# Exploring a nanobody against a wheat pentacotripeptide-repeat region

The target is the pentacotripeptide-repeat region of a PRORP domain-containing protein from Triticum aestivum.

Target sequence: MKAALDVLQLMKKNGVNPNVQIFNVVIHGFCCDSKVHQAMAFLTQMVGAGLSPNTVTFNPLISGHCSMGEIKIAIQLLGLMEDYGVLPDRQTYAIFIDAHCEAD

Starting nanobody, numbered sequentially: QVQLVESGGGLVQPGRSLRLSCAASGYFIVLYRRAWYRQAPGKQRELVASITYGGTTNYADSVKGRFTISRDNGKNTVYLQMNSLKPEDTAVYYCNVGRRSYWGQGTQVTVSS

Here is the predicted structure of the unmutated complex.
């Protein structure tokens, strides 16, 4: 993660705008490190830069919140996906099924 | 859970101004598109103004140049500055978060002599 963050900071310093794919890599990496709330900050930066999130953006965030027991927040992310016109896919729904079973 | 508190409506004379406010609370509120809708008696609810996550604004033709939508990220509040009000602007104004997700209770704006 540190190297990816260093590259992102260098891009900003040099006036190079990150694209959706770069943000998705950073978001996924923070979610893998169990730092989903930091990953949410990058979603905010992505949107503020005028970039459009996609399912690759949202699914790791949803999974990360589910893993932290924050199921209500993960459900709210489904609502946010709809607002962006991003349709949940089968993986999106599988995340909630898996999380619900684990909460049992 | 998103909660919305609308304020700023009232009775005003034509040509005057009002400023509507909509404070919101909830997770991810900065990420949502914010909007004002209005509904006059006997008419369908219509979009007045919206502001996207990136700050792009959109206005109904009937209010362009007179109304301005803005947002304050520090207070999670959206504003509608309504200048040069006309009797046809009389309606209940609704704050909206998301496309159809969350609605305020509405605030009455009446423009009358």
């Amino acid at each position: 993660m540190k190297a990816a963050l260093d590259v992102l900071q260098l891009m900003k310093k040099n006036g190079v705008n990150p694209n959706v794919q770069i943000f998705n890599v950073v978001i996924h990496g923070f979610c893998c490190d169990s730092k989903v709330h930091q990953a949410m900050a990058f979603l905010t930066q992505m949107v503020g830069a005028g970039l459009s999130p996609n399912t690759v953006t949202f699914n790791p965030l949803i999974s990360g919140h589910c893993s932290m027991g924050e199921i209500k927040i993960a459900i709210q992310l489904l609502g946010l996906m709809e607002d962006y016109g991003v349709l949940p896919d089968r993986q999106t729904y599988a995340i909630f099924i898996d999380a619900h079973c684990e909460a049992d | 859970q998103v909660q919305l508190v609308e304020s700023g409506g009232g009775l005003v004379q034509p040509g005057r101004s009002l400023r509507l406010s909509c404070a919101a609370s909830g997770y991810f509120i900065v990420l949502y598109r914010r909007a004002w809708y209005r509904q006059a008696p006997g008419k369908q609810r219509e979009l007045v103004a919206s502001i996207t996550y990136g700050g792009t604004t959109n206005y109904a033709d009937s209010v362009k140049g007179r109304f301005t939508i803005s947002r304050d990220n520090g207070k999670n509040t959206v504003y509608l500055q309504m200048n040069s009000l006309k009797p046809e602007d009389t309606a209940v104004y609704y704050c909206n978060v998301g496309r159809r997700s969350y609605w305020g209770q509405g605030t009455q704006v009446t423009v009358s002599s």

All structures and binding effects here are computed predictions, not experimental measurements.

## 1. Leu31Tyr

The starting nanobody has no reliable pose, so the partners of its CDR1 residue Leu31 are unknown. What does Leu31Tyr do?

It is predicted to diminish binding. The bulkier aromatic side chain yields no trustworthy contacts to explain why, and the start remains the working design.

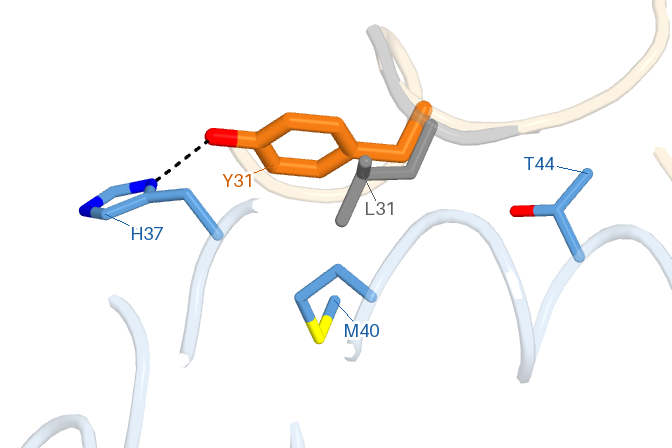
Leu31Tyr, with the old binder overlaid on the new pose, shows the old side chain in gray, the new in orange, and target His37, Met40 and Thr44 in blue. These views use one predicted model apiece and draw its polar contacts as dashes; a bond that most other predictions lack is treated as absent in the text.

## 2. Leu31Met

How does Leu31Met, a flexible hydrophobic replacement at the same unplaced position, fare?

This candidate is also predicted to diminish binding and is dropped. Its pose remains uncertain.

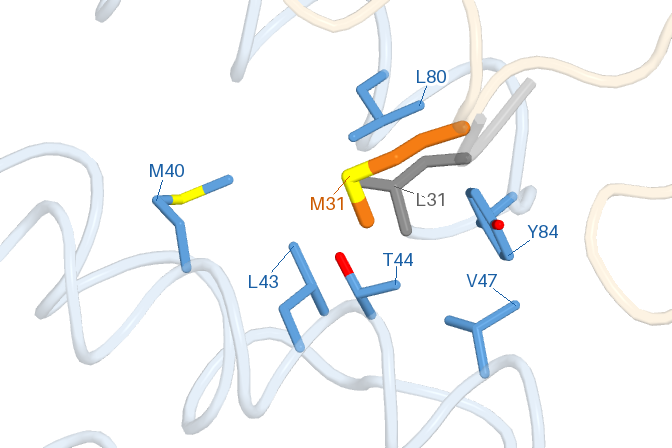
Leu31Met is shown with target Met40, Leu43, Thr44, Val47, Leu80 and Tyr84.

## 3. Tyr32Leu

Binder Tyr32, also in CDR1, has no established partners. What follows from Tyr32Leu?

Removing the ring diminishes predicted binding, so tyrosine stays. No dependable interface emerges to supply a reason.

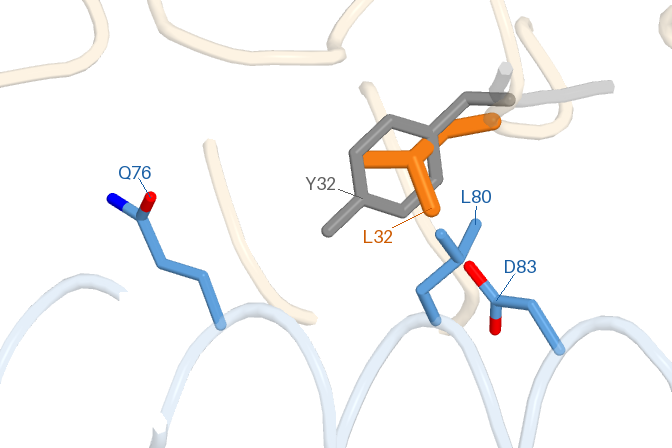
Tyr32Leu is shown with target Gln76, Leu80 and Asp83.

## 4. Tyr27Phe/Arg99Asn

Tyr27Phe/Arg99Asn removes a CDR1 hydroxyl and a CDR3 charge, neither with known contacts. What is the effect?

The pair is predicted to diminish binding and is discarded. The pose is unresolved, and neither replacement can be blamed individually.

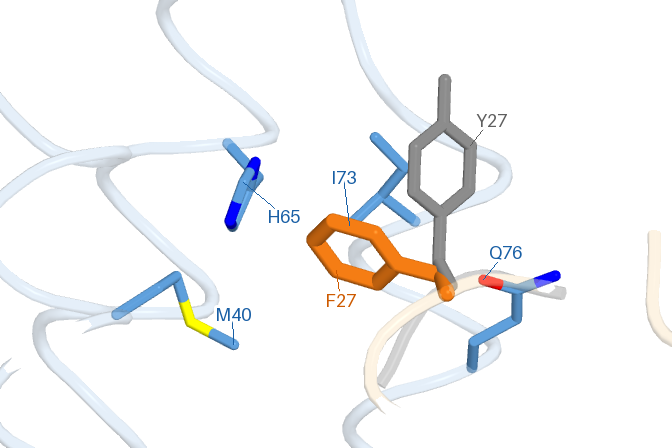
Tyr27Phe appears with target Met40, His65, Ile73 and Gln76.

## 5. Phe28Arg

What if Phe28Arg trades a CDR1 ring, its partners unknown, for a positive charge?

Modelled binding diminishes, and phenylalanine is retained. The nanobody's placement is too uncertain to suggest a cause.

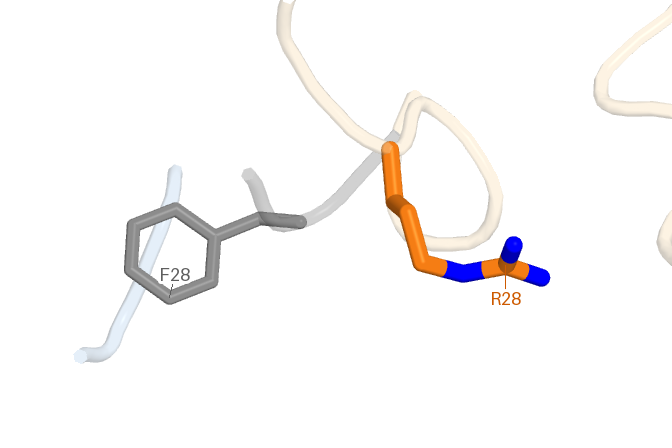
Phe28Arg appears with the old binder overlaid on the new pose and no target residue close enough to draw.

## 6. Tyr27Leu/Tyr32His

Neither CDR1 tyrosine has a defined place on the target. How does Tyr27Leu/Tyr32His compare?

Shrinking both is predicted to diminish binding, so both are kept as tyrosine. There are no reliable contacts to interpret.

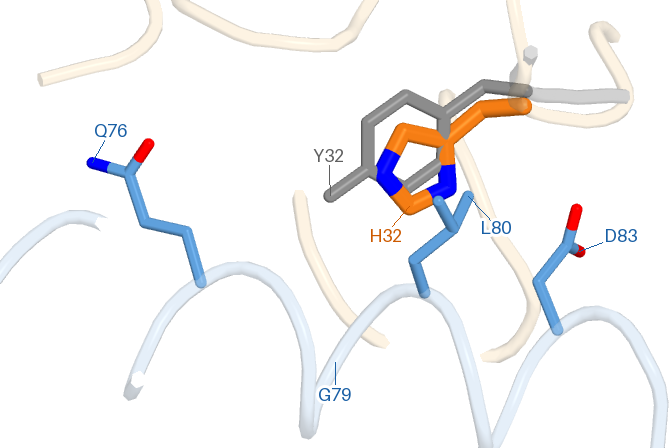
Tyr32His appears with target Gln76, Gly79, Leu80 and Asp83.

## 7. Tyr27Ser

What happens when Tyr27Ser cuts one of those unplaced rings down to a small polar group?

Predicted binding is about unchanged, and the working design stands. With the pose still unsettled, this ring may be contributing little.

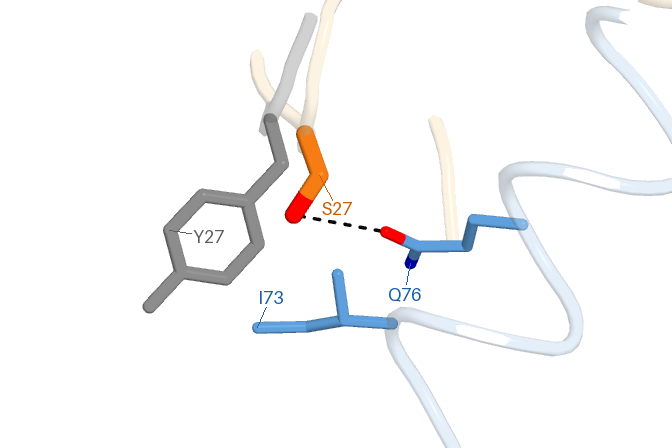
Tyr27Ser is drawn with target Ile73 and Gln76.

## 8. Tyr53Phe

Binder Tyr53 lies in CDR2, without assigned contacts. Does Tyr53Phe matter?

Computed binding holds roughly steady, and the candidate is not adopted. The pose stays doubtful, but the hydroxyl seems dispensable here.

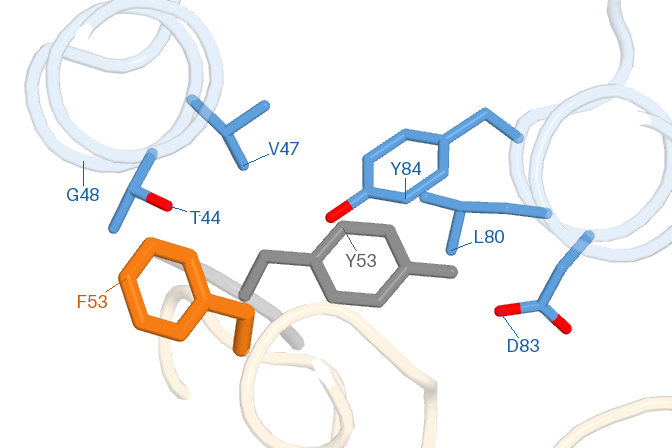
Tyr53Phe is drawn with target Thr44, Val47, Gly48, Leu80, Asp83 and Tyr84.

## 9. Tyr27Ile/Gly54Tyr

Tyr27Ile/Gly54Tyr removes a ring from CDR1 and adds one to CDR2, at positions without known partners. What results?

The combination is expected to diminish binding and is set aside. It gives no credible pose, and the two effects cannot be separated.

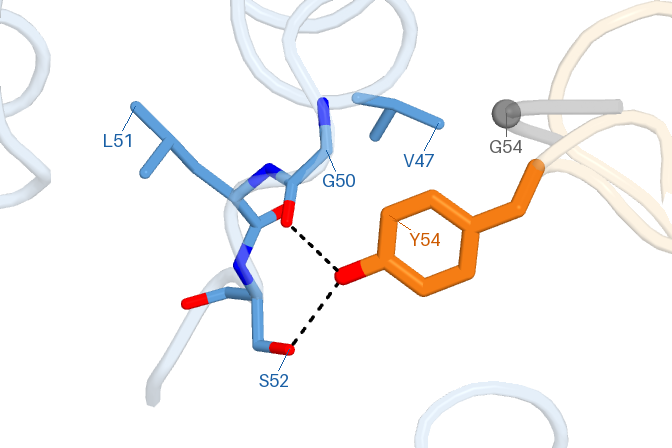
Gly54Tyr is drawn with target Val47, Gly50, Leu51 and Ser52.

## 10. Tyr32His/Tyr53Arg

How does the nanobody respond when Tyr32His/Tyr53Arg makes two unplaced loop positions more polar?

Its predicted binding diminishes, so neither replacement is kept. Contacts again remain too uncertain to explain the loss.

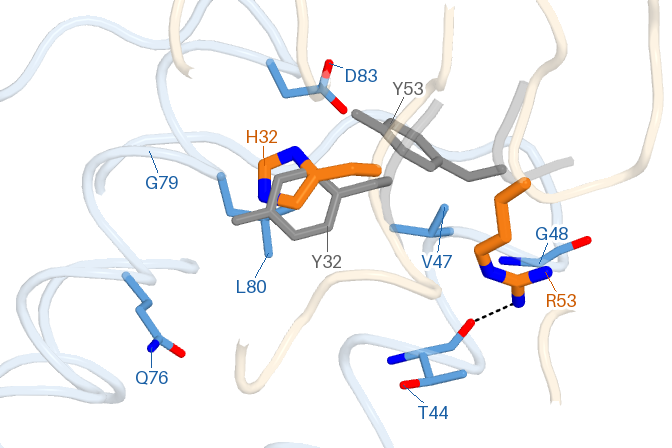
Tyr32His/Tyr53Arg is shown with target Thr44, Val47, Gly48, Gln76, Gly79, Leu80 and Asp83.

## 11. Gly54Ser

Binder Gly54 gives CDR2 backbone freedom but has no established contact. What does Gly54Ser change?

Modelled binding stays much the same, and the pose is still unclear. A small side chain seems tolerated, though glycine remains in the working design.

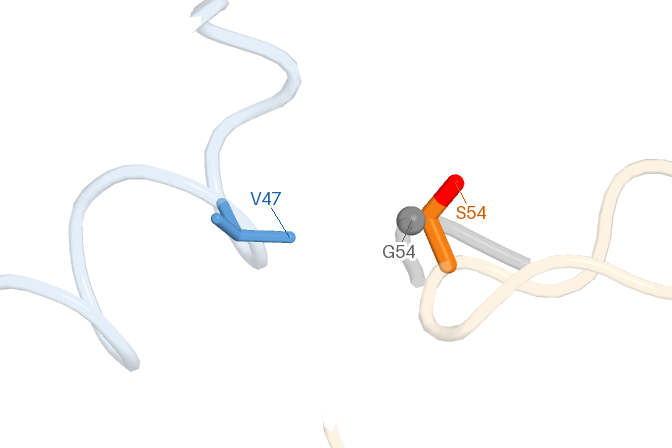
Gly54Ser is shown with target Val47.

## 12. Arg33Asn

What comes of Arg33Asn, which removes a CDR1 charge with no identified partner?

It is predicted to leave binding essentially unchanged and is not carried forward. The charge appears unimportant while the nanobody lacks a settled pose.

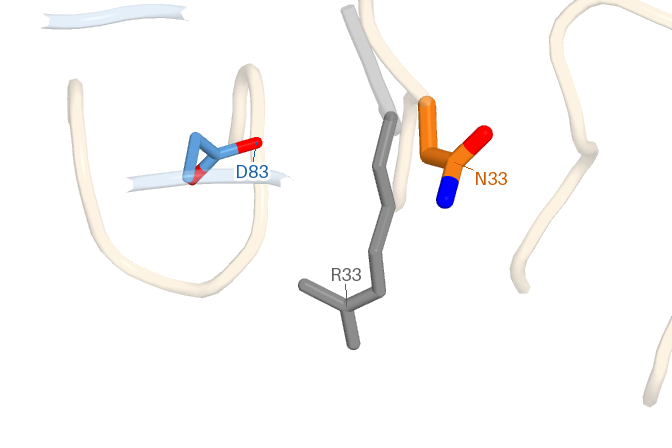
Arg33Asn appears with target Asp83.

## 13. Tyr32Trp

Binder Tyr32 still has no assignable contacts. What does Tyr32Trp do?

It is predicted to boost binding greatly, and this candidate becomes the working design. A defined pose emerges, with Trp32 resting against Gly79, Leu80 and Asp83 on a target helix.

Because glycine has no side chain, target Gly79 probably leaves a shallow hollow that a broad, flat indole can cover while reaching Leu80. That would fit the poorer predictions for the smaller tyrosine and leucine, and for histidine, although histidine appears only in paired replacements.

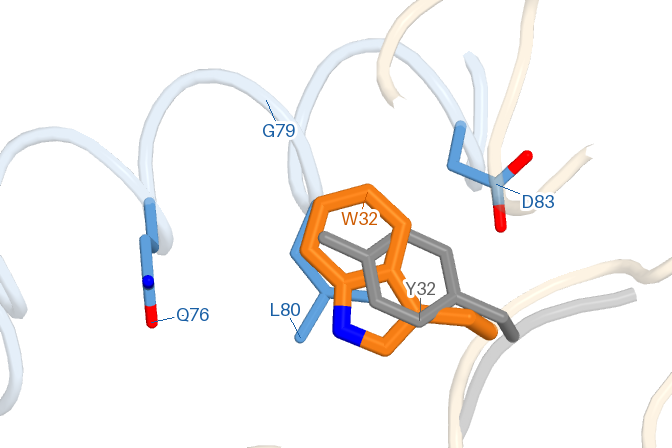
Tyr32Trp appears with target Gln76, Gly79, Leu80 and Asp83.

## 14. Tyr53Met

Binder Tyr53 now lies against target Thr44, Val47 and Gly48. How does Tyr53Met fare?

Predicted binding gets a boost, and Met53 joins the working design. Its only steady partner here is target Val47, so added contact does not explain the gain. A flexible, nonpolar chain may simply fit this helix surface more comfortably than a rigid ring, whether tyrosine or phenylalanine.

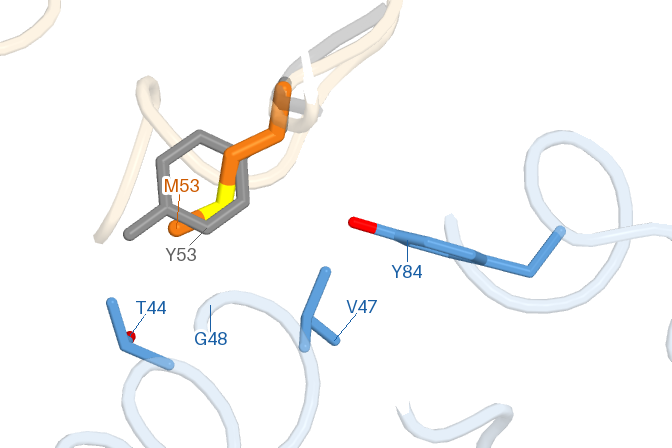
Tyr53Met is drawn with target Thr44, Val47, Gly48 and Tyr84.

## 15. Tyr27Phe

Binder Tyr27 nestles against target Met40, His65 and Ile73 and hydrogen-bonds to His65. What happens with Tyr27Phe alone?

It is predicted to diminish binding sharply, so tyrosine stays. Phenylalanine keeps the packing but loses the hydrogen bond, and binder Phe28 loses touch with target His37 and Ala41. A new salt bridge from binder Arg100 to target Glu82 does not compensate.

The hydroxyl probably helps position CDR1. Serine may have been neutral earlier because there was no settled interface to disturb.

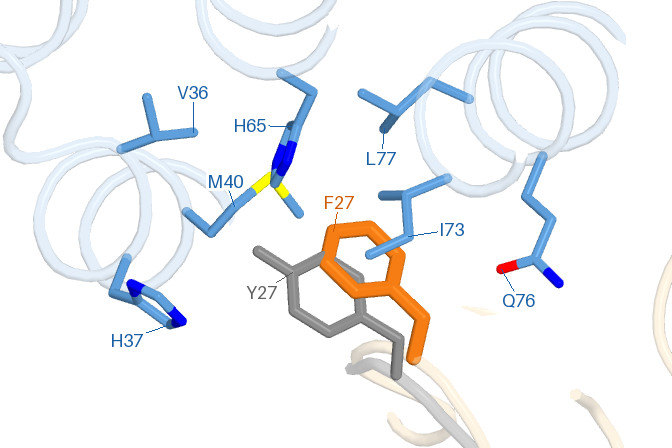
Tyr27Phe is drawn with target residues including His37, Met40, His65 and Ile73.

## 16. Ile29Val

Binder Ile29, in CDR1, makes no lasting contact with the target. Does shortening it through Ile29Val matter?

Computed binding diminishes greatly, and the candidate is dropped. Valine has no steady target contact either, yet binder Phe28 again parts from target His37 and Ala41. Isoleucine likely supports the loop shape that presents its neighbour to the target.

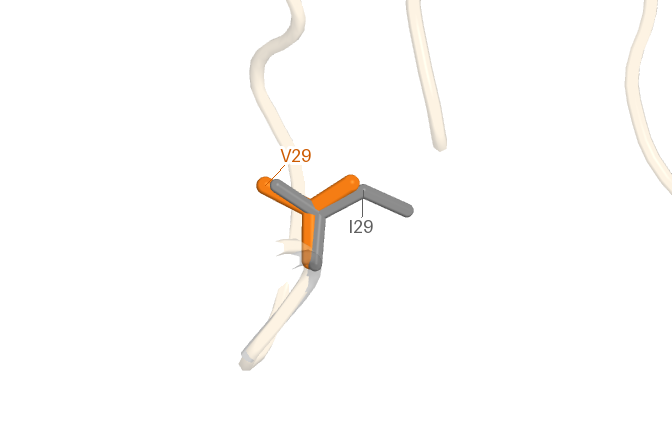
Ile29Val is shown with no target residue near enough to draw.

## 17. Leu31Met

Binder Leu31 now sits among target Leu43, Thr44, Val47 and Leu80, with its backbone hydrogen-bonded to target Tyr84. What does Leu31Met do in this setting?

The replacement is expected to diminish binding substantially, so leucine remains. Methionine preserves those interactions and adds packing against target Tyr84, while binder Tyr27 reaches target His37. However, binder Phe28 loses target His37 and Ala41.

Compact, branched leucine may seat the loop better than a longer side chain, consistent with the earlier methionine and tyrosine results.

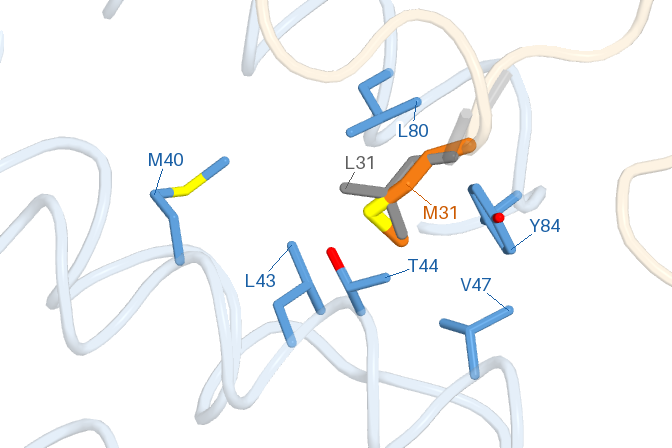
Leu31Met is shown with target Met40, Leu43, Thr44, Val47, Leu80 and Tyr84.

## 18. Gly54Val/Arg99His

Binder Gly54 has no steady target contact, and Arg99 in CDR3 only grazes target Glu82 and Asp83. What follows from Gly54Val/Arg99His?

Together they are predicted to boost binding, and both enter the working design. Val54 brushes target Val47 and Gly48, while His99 makes a backbone hydrogen bond to target Asp83. Modest nonpolar contact or a better-placed CDR3 backbone could be responsible, but neither replacement is tested alone.

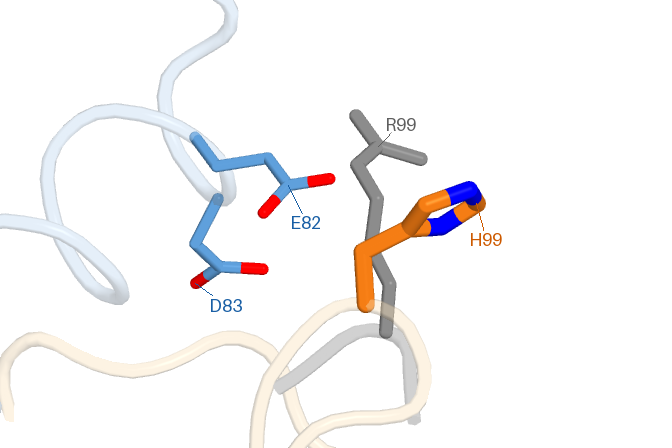
Arg99His appears with target Glu82 and Asp83.

## 19. Val54Tyr

Binder Val54 lightly contacts target Val47 and Gly48. What is the effect of Val54Tyr?

It diminishes predicted binding, and valine is retained. Tyrosine lies against target Val47, Gly50, Leu51 and Tyr84 and hydrogen-bonds to the Leu51 backbone. Binder His99 gains packing and a hydrogen bond with target Asp83, but binder Met53 loses target Thr44, which it touches in the working design.

These contacts do not readily explain the result. The large ring may disturb the fit of CDR2, which would agree with the earlier paired candidate containing Tyr54.

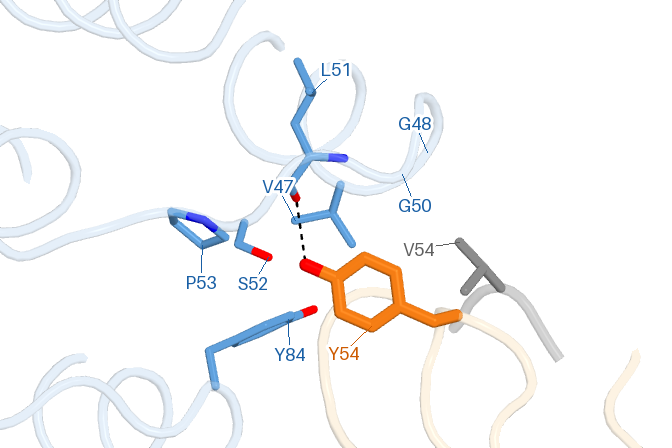
Val54Tyr appears with target residues including Val47, Gly48, Gly50, Leu51 and Tyr84.

## The final design and the target's preferences

The best design is candidate 18, carrying Tyr32Trp/Tyr53Met/Gly54Val/Arg99His. These replacements are predicted to boost binding greatly over the start, with moderate confidence in the modelled interface.

Final sequence: QVQLVESGGGLVQPGRSLRLSCAASGYFIVLWRRAWYRQAPGKQRELVASITMVGTTNYADSVKGRFTISRDNGKNTVYLQMNSLKPEDTAVYYCNVGHRSYWGQGTQVTVSS

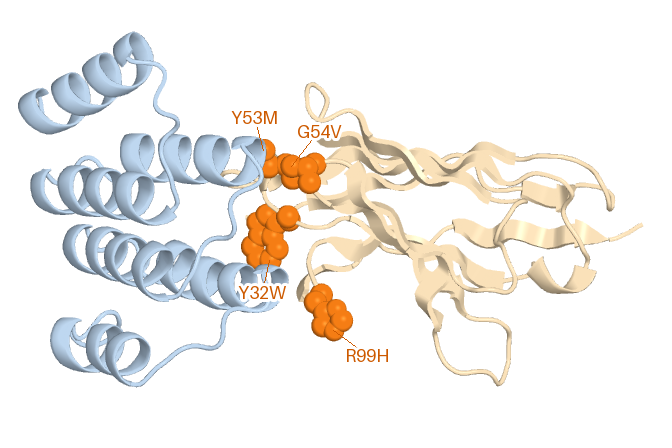
The final complex shows the target in pale blue, the binder in pale orange and the side chains that differ from the start as orange spheres.

The predictions favor a binder whose CDR1 covers the target's largely nonpolar helical surface. They favor broad Trp32 over target Gly79 and Leu80, compact Leu31 beside target Leu43 and Val47, and Tyr27 with its hydroxyl bonded to target His65. Aromatic Phe28, apparently supported by binder Ile29, rests on target His37, Met40 and Ala41.

Around that core, they favor flexible Met53 in CDR2 and the Val54 and His99 pair. Target Asp83 takes backbone hydrogen bonds from binder Arg33 and His99, so loop placement may matter more there than charge.

The predictions argue against smaller residues at binder position 32, longer ones at 31, shortening Ile29, removing the Tyr27 hydroxyl and placing tyrosine at 54. Every large predicted loss coincides with binder Phe28 leaving target His37 and Ala41, even when new contacts form elsewhere.